Designing a minibinder for an ArsR family regulator

How can a small protein grip a surface that offers a strand edge, a patch of greasy side chains and a scattering of charges? Backbone groups need hydrogen-bond partners, nonpolar groups need cover, and charges need either water or a counterpart. This is the problem posed by our target, an ArsR family DNA-binding transcriptional regulator from Halolamina.

The target sequence, which may be one domain of the protein: MSSRDVESDESYPVDRLLDALSDETSRRILSTLTEPTAAAELADDCDIPSSTVYRKLDVLTRAELIEERVILKPGYGRCSVYERNIERVAIAVEDGGFSVAVDRPSDECDGGQVAMDD

The starting binder, 67 residues long: GIEIKSIEFYFPDNDIYVRVRLAGDIIIEFRENAYKSEEEKKEKLKILNLVIDSFKEQVKKIKKKNQ

Folding the sequences together gives this model.
Amino acid sequence: MSSRDVESDESYPVDRLLDALSDETSRRILSTLTEPTAAAELADDCDIPSSTVYRKLDVLTRAELIEERVILKPGYGRCSVYERNIERVAIAVEDGGFSVAVDRPSDECDGGQVAMDD
Amino acid sequence: GIEIKSIEFYFPDNDIYVRVRLAGDIIIEFRENAYKSEEEKKEKLKILNLVIDSFKEQVKKIKKKNQ
């Protein structure tokens, strides 16, 4: 919850979105993140080096396409897991500009903690 | 070059679906799990990557124009 002047912005930074979504490996990581997953598991699941995974996770986090969460793993302490926080991203060119639309994961949970931002 | 009107990215259930709308209501679609072979997927990805790169250039031009 870092920036109040950024979080209420209706548009994502389009450059970060396009840079992230133009990368094949990043799209593959996004498709794999159907549940909270650690970087080591992503590296194995996507068959890519761990160093590559960390770079892509940083890009995806900065584009606000994924979220990092810390969990407690018995015997290992704190571990970061990552989860996709978008379902659809659309970027359109309009007269003199562009628009961005982002759909988030379902809000179907009974009494769930998932916030929907229309 | 061809004018791109929009790009949409969807990530349904371990899949990647990209839909590109061009001028004249022409649609290009990419769906990772729709291809029979890795070779076919690679060819479609090459086309997709070219389209995305072209769109990035379009957006850059729009941003420069608005400076």

All structures and binding outcomes here come from computation, not measurement. At the start, the binder's first strand pairs with the target strand running from E87 to V93, and the binder's helix lies across target L18, S22 and F98. Each trial is compared with the parent sequence, meaning the best design so far, and every substitution is in the binder.

Assume N49→T is introduced in the helix. Is binding to the target predicted to drop?

Result: No, it is predicted to rise. The asparagine hydrogen-bonds to target R27, whereas the shorter threonine only grazes target S22 and R27 in this model. Elsewhere, binder F9 trades packing on target R27 for V89, binder I16 reaches target L30, and binder F11 packs on target E87 but loses its backbone hydrogen bond there. The interface may settle better, though these contacts do not clearly explain the gain. T49 joins the parent sequence.

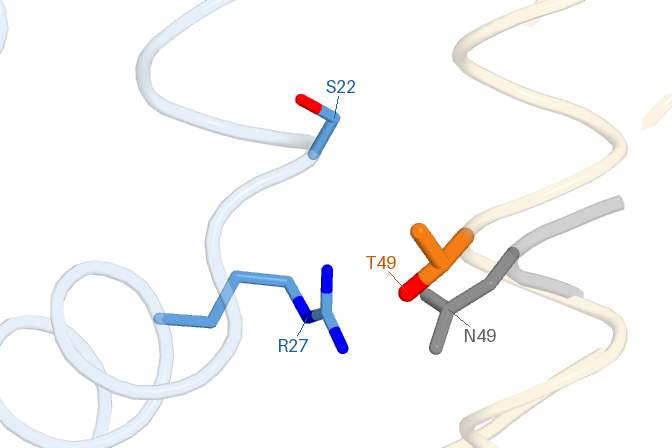
N49→T near target S22 and R27, with the old side chain in gray, the new one in orange and target residues in blue. Only one of the repeated predictions is pictured each time, with dashes for its possible hydrogen bonds; some don't hold up in repeat predictions, and the text doesn't count them.

Does Y10→D/N14→Q/D15→N/N33→Y disrupt the binder's association with the target?

Result: Yes, association is predicted to be disrupted. Binder Y10, in the first strand, both packs against and hydrogen-bonds to target R88, and aspartate replaces this with a salt bridge. In a binder loop, Y33 loses the asparagine's hydrogen bond to target S31. Binder positions 14 and 15 remain peripheral. An ion pair near water may be poor compensation for these losses, but no single substitution can be blamed.

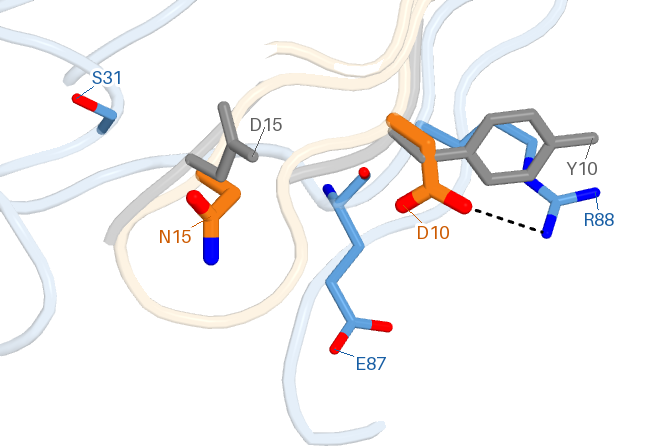
Y10→D and D15→N, with target S31, E87 and R88.

If we swap in Y10→T alone, does the binder hold onto the target any differently?

Result: Not really; the predicted hold is about the same. Threonine, a branched residue well suited to strands, still packs on target R88, and binder E8 now packs there too. The tyrosine's hydrogen bond therefore seems dispensable. With no gain, the parent sequence keeps Y10.

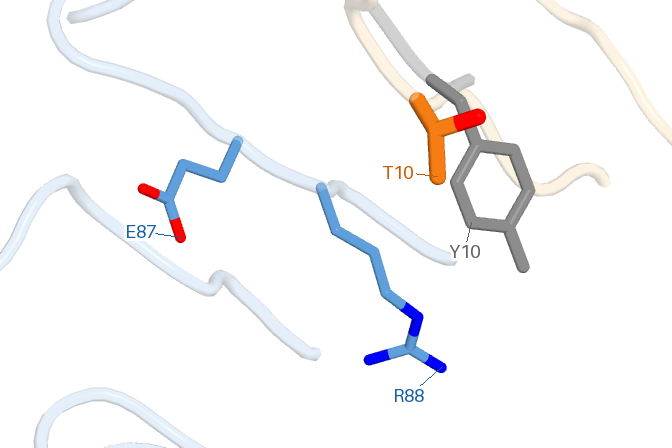
Y10→T beside target E87 and R88.

Suppose the helix carries V59→I. Is binding predicted to drop?

Result: No, it is predicted to stay about level. Valine sits against target V14, L18 and F98, while the larger isoleucine keeps only F98 here. Other contacts shift both ways: binder D13 gains a salt bridge with target R84, for example, and binder N33 loses its bond to target S31. Either nonpolar residue appears acceptable, and valine stays.

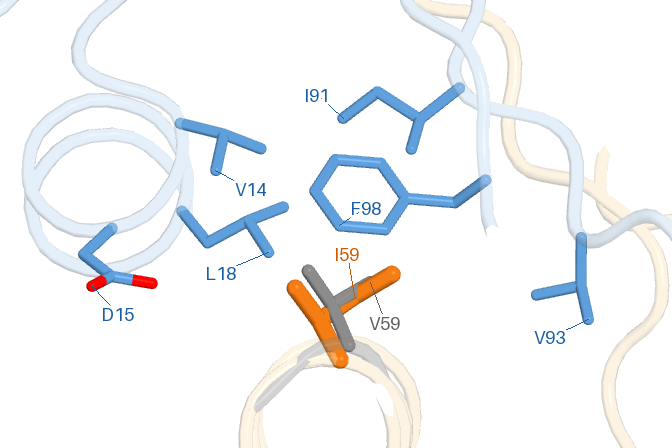
V59→I among target V14, D15, L18, I91, V93 and F98.

Does K63→L, a turn further along the helix, disrupt association?

Result: Yes, the prediction is a weaker association. Lysine does double duty, laying its carbon chain on target F98 and forming a salt bridge with target D15. Leucine keeps only the packing, and binder N33 also loses its bond to target S31. The likely cost is giving up a polar interaction with no new contact in exchange.

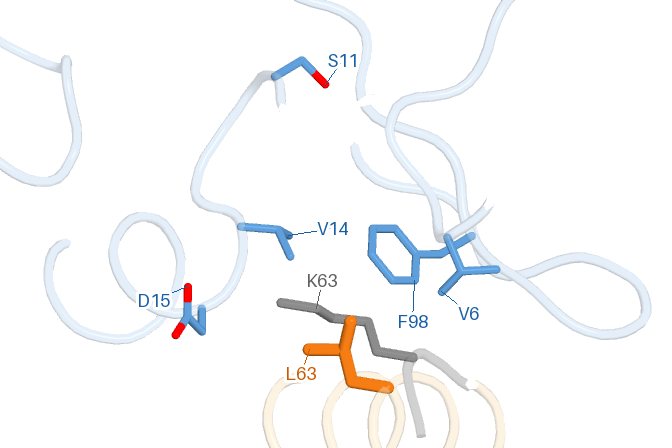
K63→L with target V6, S11, V14, D15 and F98.

With P12→L/K56→R/V59→I/K63→Y swapped in, does the binder hold on any differently?

Result: Yes, it is predicted to hold on better. On the helix, K56 pairs with target D19, but arginine's broad charged group bridges both target D15 and D19 while still packing on L18. Binder Y63 gives up the lysine's salt bridge, keeps target F98 and adds target Y12. Binder I59 retains the valine's contacts and also reaches target I91. Binder L12, like the proline, only brushes target R84.

Plausibly, arginine takes over the pairing with target D15 and frees position 63 for aromatic packing. V59→I did little alone, and the credit cannot be divided. All four substitutions enter the parent sequence, in which binder T49 now hydrogen-bonds to target R27 and the backbone of target S22.

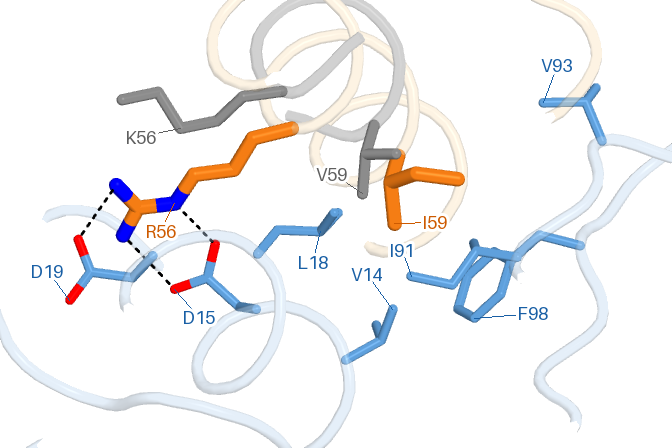
V59→I and K56→R, with target V14, D15, L18, D19, I91, V93 and F98.

Assume S6→M/N14→L/K60→L/Q67→Y is introduced. Is binding predicted to drop?

Result: Yes, it is predicted to drop sharply. In the parent sequence, binder S6 packs on target A92, while the other replaced residues only skim the target from the loops and helix. Each substitution puts a greasier side chain in place of a polar one, which may be unfavorable at exposed positions. The variant cannot be placed reliably on the target, however, so there are no new contacts to explain the loss.

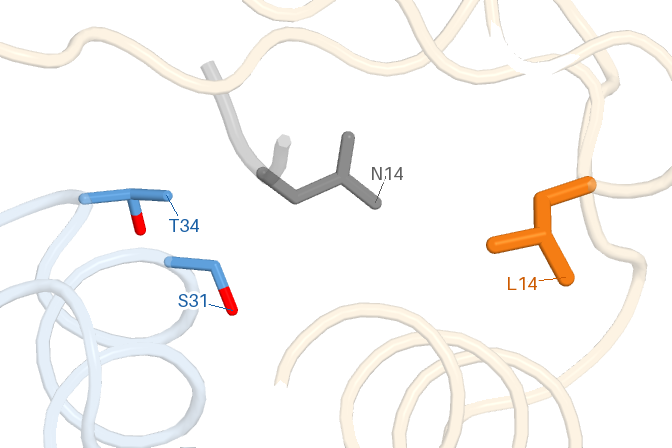
N14→L near target S31 and T34, with the variant laid onto the pose of the parent sequence.

Does E32→W/D53→Y/K60→Q/Y63→T disrupt association?

Result: Yes, severely, according to the prediction. Binder loop residue E32 forms a salt bridge with target R27; tryptophan spreads over target R27, R28 and S31 but offers no charge. On the helix, Y53 replaces a hydrogen bond to target S22 with packing, and Q60 gains a hydrogen bond to target D15. Binder T63 loses target Y12 and hardly reaches F98, while binder I59 slips off target V14 and I91. The added bulk apparently cannot make up for a lost ion pair and a poorly covered nonpolar patch.

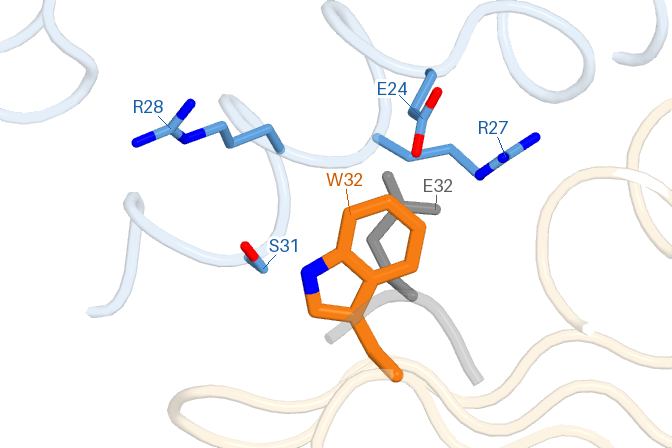
E32→W with target E24, R27, R28 and S31.

If we swap in D13→P, does the hold change?

Result: Not really; it is predicted to be much as before. The backbone of this binder loop residue hydrogen-bonds to target R84, and proline keeps only a glancing contact. Binder F11 gains packing on target R88 and V89, which may offset the loss. The parent sequence keeps D13.

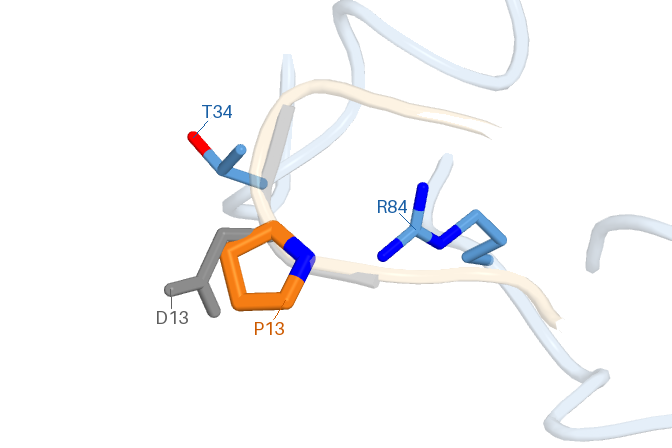
D13→P near target T34 and R84.

Suppose we make I7→L/D13→K/I52→K/Y63→F. Is binding predicted to drop?

Result: Yes, the predicted drop is large. Binder L7 preserves the strand's backbone bond to target I91, but K13 loses steady contact with the target. On the helix, I52 packs on target L21 and S22, whereas lysine shifts to L18 and S22, bringing a charge to a largely nonpolar spot. Binder F63 keeps target F98 but loses Y12, and binder T49 loses its bond to target R27. The lysine at 52 is a reasonable suspect, though it is never tested alone.

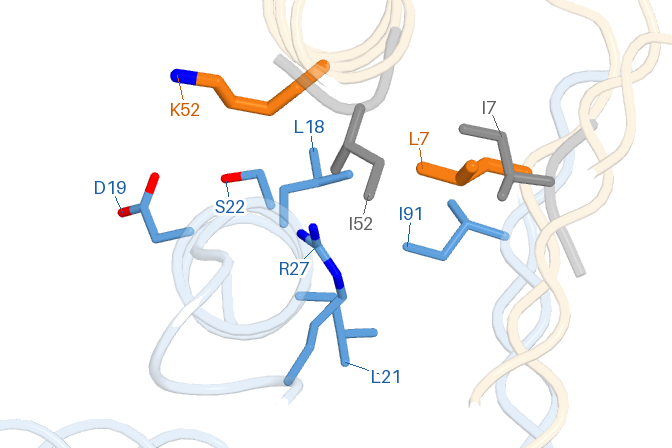
I52→K and I7→L, with target L18, D19, L21, S22, R27 and I91.

Does I7→M/E32→Y/T49→H/R56→Y disrupt association?

Result: Yes, a major disruption is predicted. Binder M7 keeps the strand pairing. Binder Y32 and Y56 still pack where their predecessors did, but the salt bridges to target R27, D15 and D19 are gone. Binder H49 loses the threonine's hydrogen bonds, and nearby L45, L48 and D53 lose their contacts too. The inference is that rings can cover these charged target residues without satisfying them.

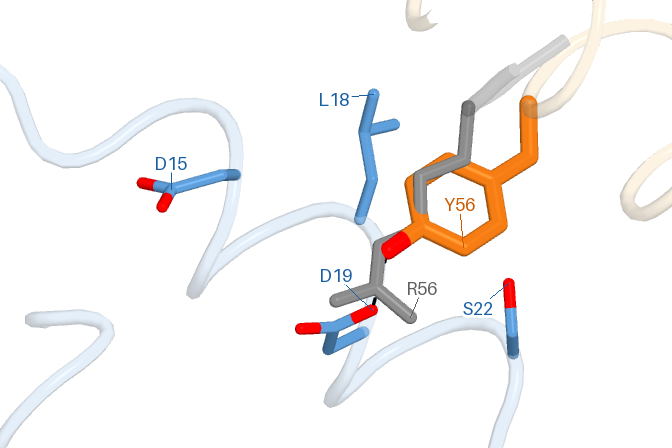
R56→Y with target D15, L18, D19 and S22.

With D53→Q in the helix, does the binder hold on any differently?

Result: Not really; the computed hold is about the same. Aspartate hydrogen-bonds to target S22, and glutamine merely brushes it. This bond seems to be worth little, perhaps because water can serve the serine equally well. D53 stays.

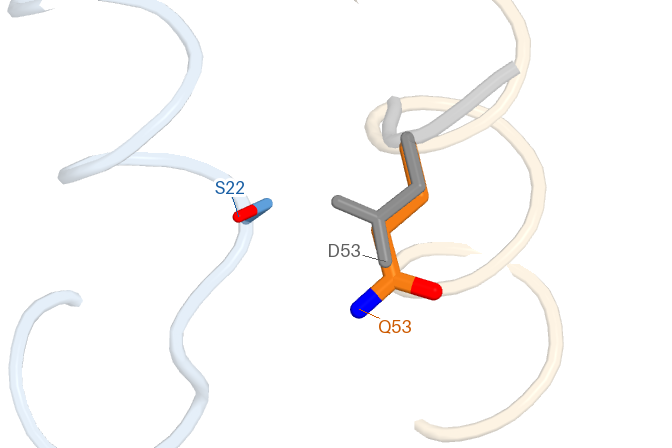
D53→Q beside target S22.

Assume I7→M/I62→L/Y63→L/K64→R is introduced. Is binding predicted to drop?

Result: Yes, it is predicted to drop. Binder M7 again keeps its backbone bond, L62 covers target V93, G97 and F98 as isoleucine does, and position 64 stays clear of the target. The clearest local change is that binder L63 retains target F98 but misses Y12. Binder I59 also loses target I91, and binder L45 loses target E24. Thinner packing around the end of the helix may contribute.

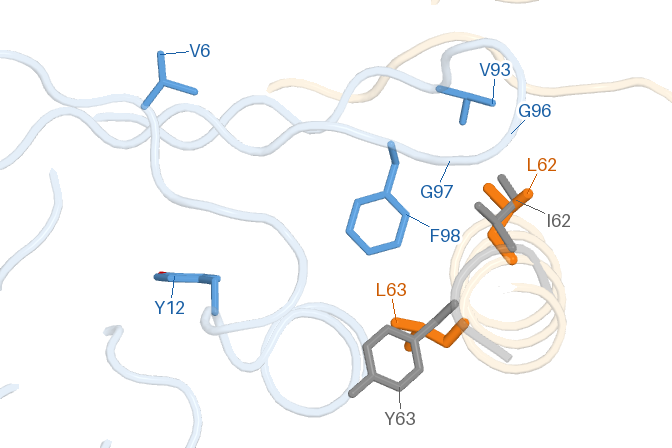
I62→L and Y63→L, with target V6, Y12, V93, G96, G97 and F98.

Does F9→W/L12→A/D15→S/I59→Q disrupt association?

Result: Yes, it is predicted to be badly disrupted. In the strand, binder W9 keeps the phenylalanine's contacts with target L21 and V89 and adds I91. Binder positions 12 and 15 have little contact to lose. Binder Q59 puts a polar amide into the greasy patch and loses target L18 and I91, while binder T49, I52 and D53 each shed a contact. The amide may be poorly accommodated, or the larger ring may displace the helix; this trial cannot separate the two.

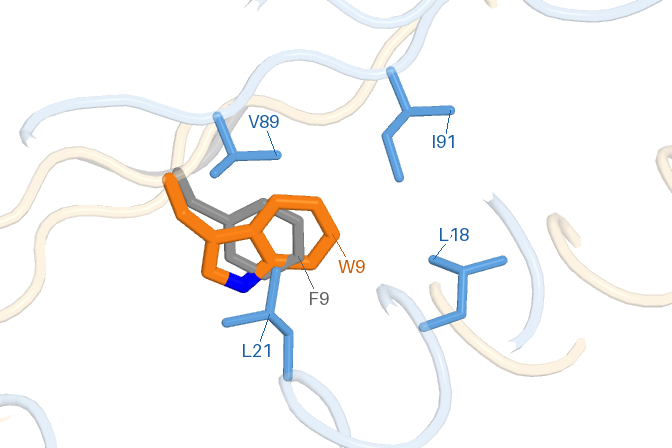
F9→W among target L18, L21, V89 and I91.

If we swap in N14→G/L45→N/T49→S/R56→K, is the hold any different?

Result: Yes, the binder is predicted to lose much of its hold. Binder G14 remains peripheral, S49 keeps the threonine's hydrogen bonds, and N45 stays on target E24 while adding bonds to R27. Binder K56 pairs with target D19 but not D15, which position 63 no longer serves either. Binder F11 also loses target L21, and binder E32 its packing on target R27. Leaving that aspartate unpaired may matter, as may the weaker helix preference of asparagine compared with leucine.

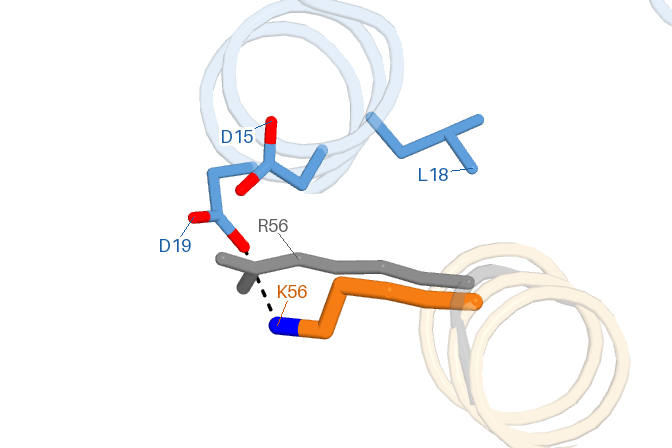
R56→K with target D15, L18 and D19.

Suppose the first strand carries S6→A. Is binding predicted to drop?

Result: No, it is predicted to stay about level. Both small side chains pack on target A92, so the serine hydroxyl appears to add little. S6 stays.

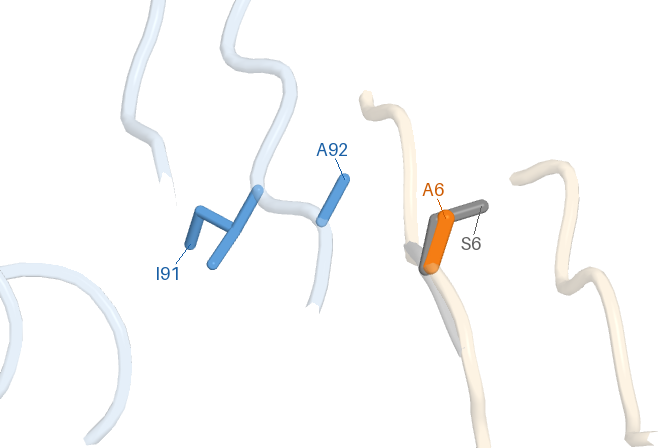
S6→A beside target I91 and A92.

The best design overall is the parent sequence from the sixth trial, carrying P12→L/N49→T/K56→R/V59→I/K63→Y. Its interface is modelled with confidence, and it is predicted to bind far better than the starting design.

Its sequence: GIEIKSIEFYFLDNDIYVRVRLAGDIIIEFRENAYKSEEEKKEKLKILTLVIDSFREQIKKIYKKNQ

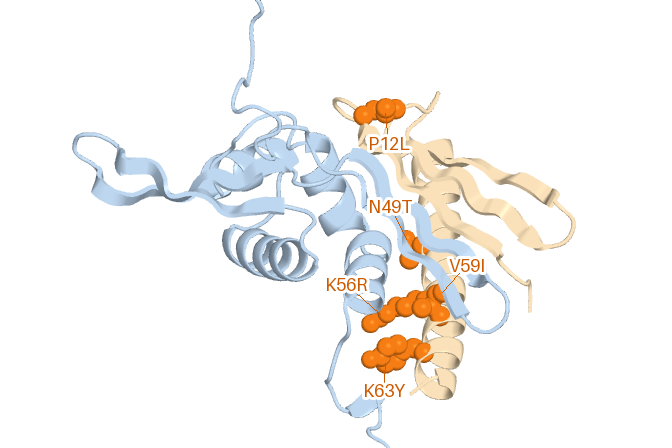
The final complex, with the target in pale blue, the binder in pale orange and side chains that differ from the start as orange spheres.

What, then, does this target want? The predictions favor a binder strand whose backbone at K5, I7, F9 and F11 pairs with target V93, I91, V89 and E87, with both phenylalanines covering target L21. Alongside it, they favor a nonpolar helix face of I52, F55, I59 and I62 over target V14, L18, L21, I91, V93 and F98, ending in a tyrosine at 63 that reaches target Y12.

Around this core, the favored design matches charges: binder R56 with target D15 and D19, binder E32 with target R27, and binder E8 with target R88. Threonine is preferred to asparagine at binder position 49, while positions 6, 10, 13 and 53 each tolerate the single change tried there.

The predictions argue against polar or charged groups at binder positions 52 and 59, rings in place of the charges at 32 and 56, greasy residues across the rim, and leaving target D15 without a charged partner. Most of these warnings come from combined substitutions, so they apply more firmly to the patterns than to any one residue.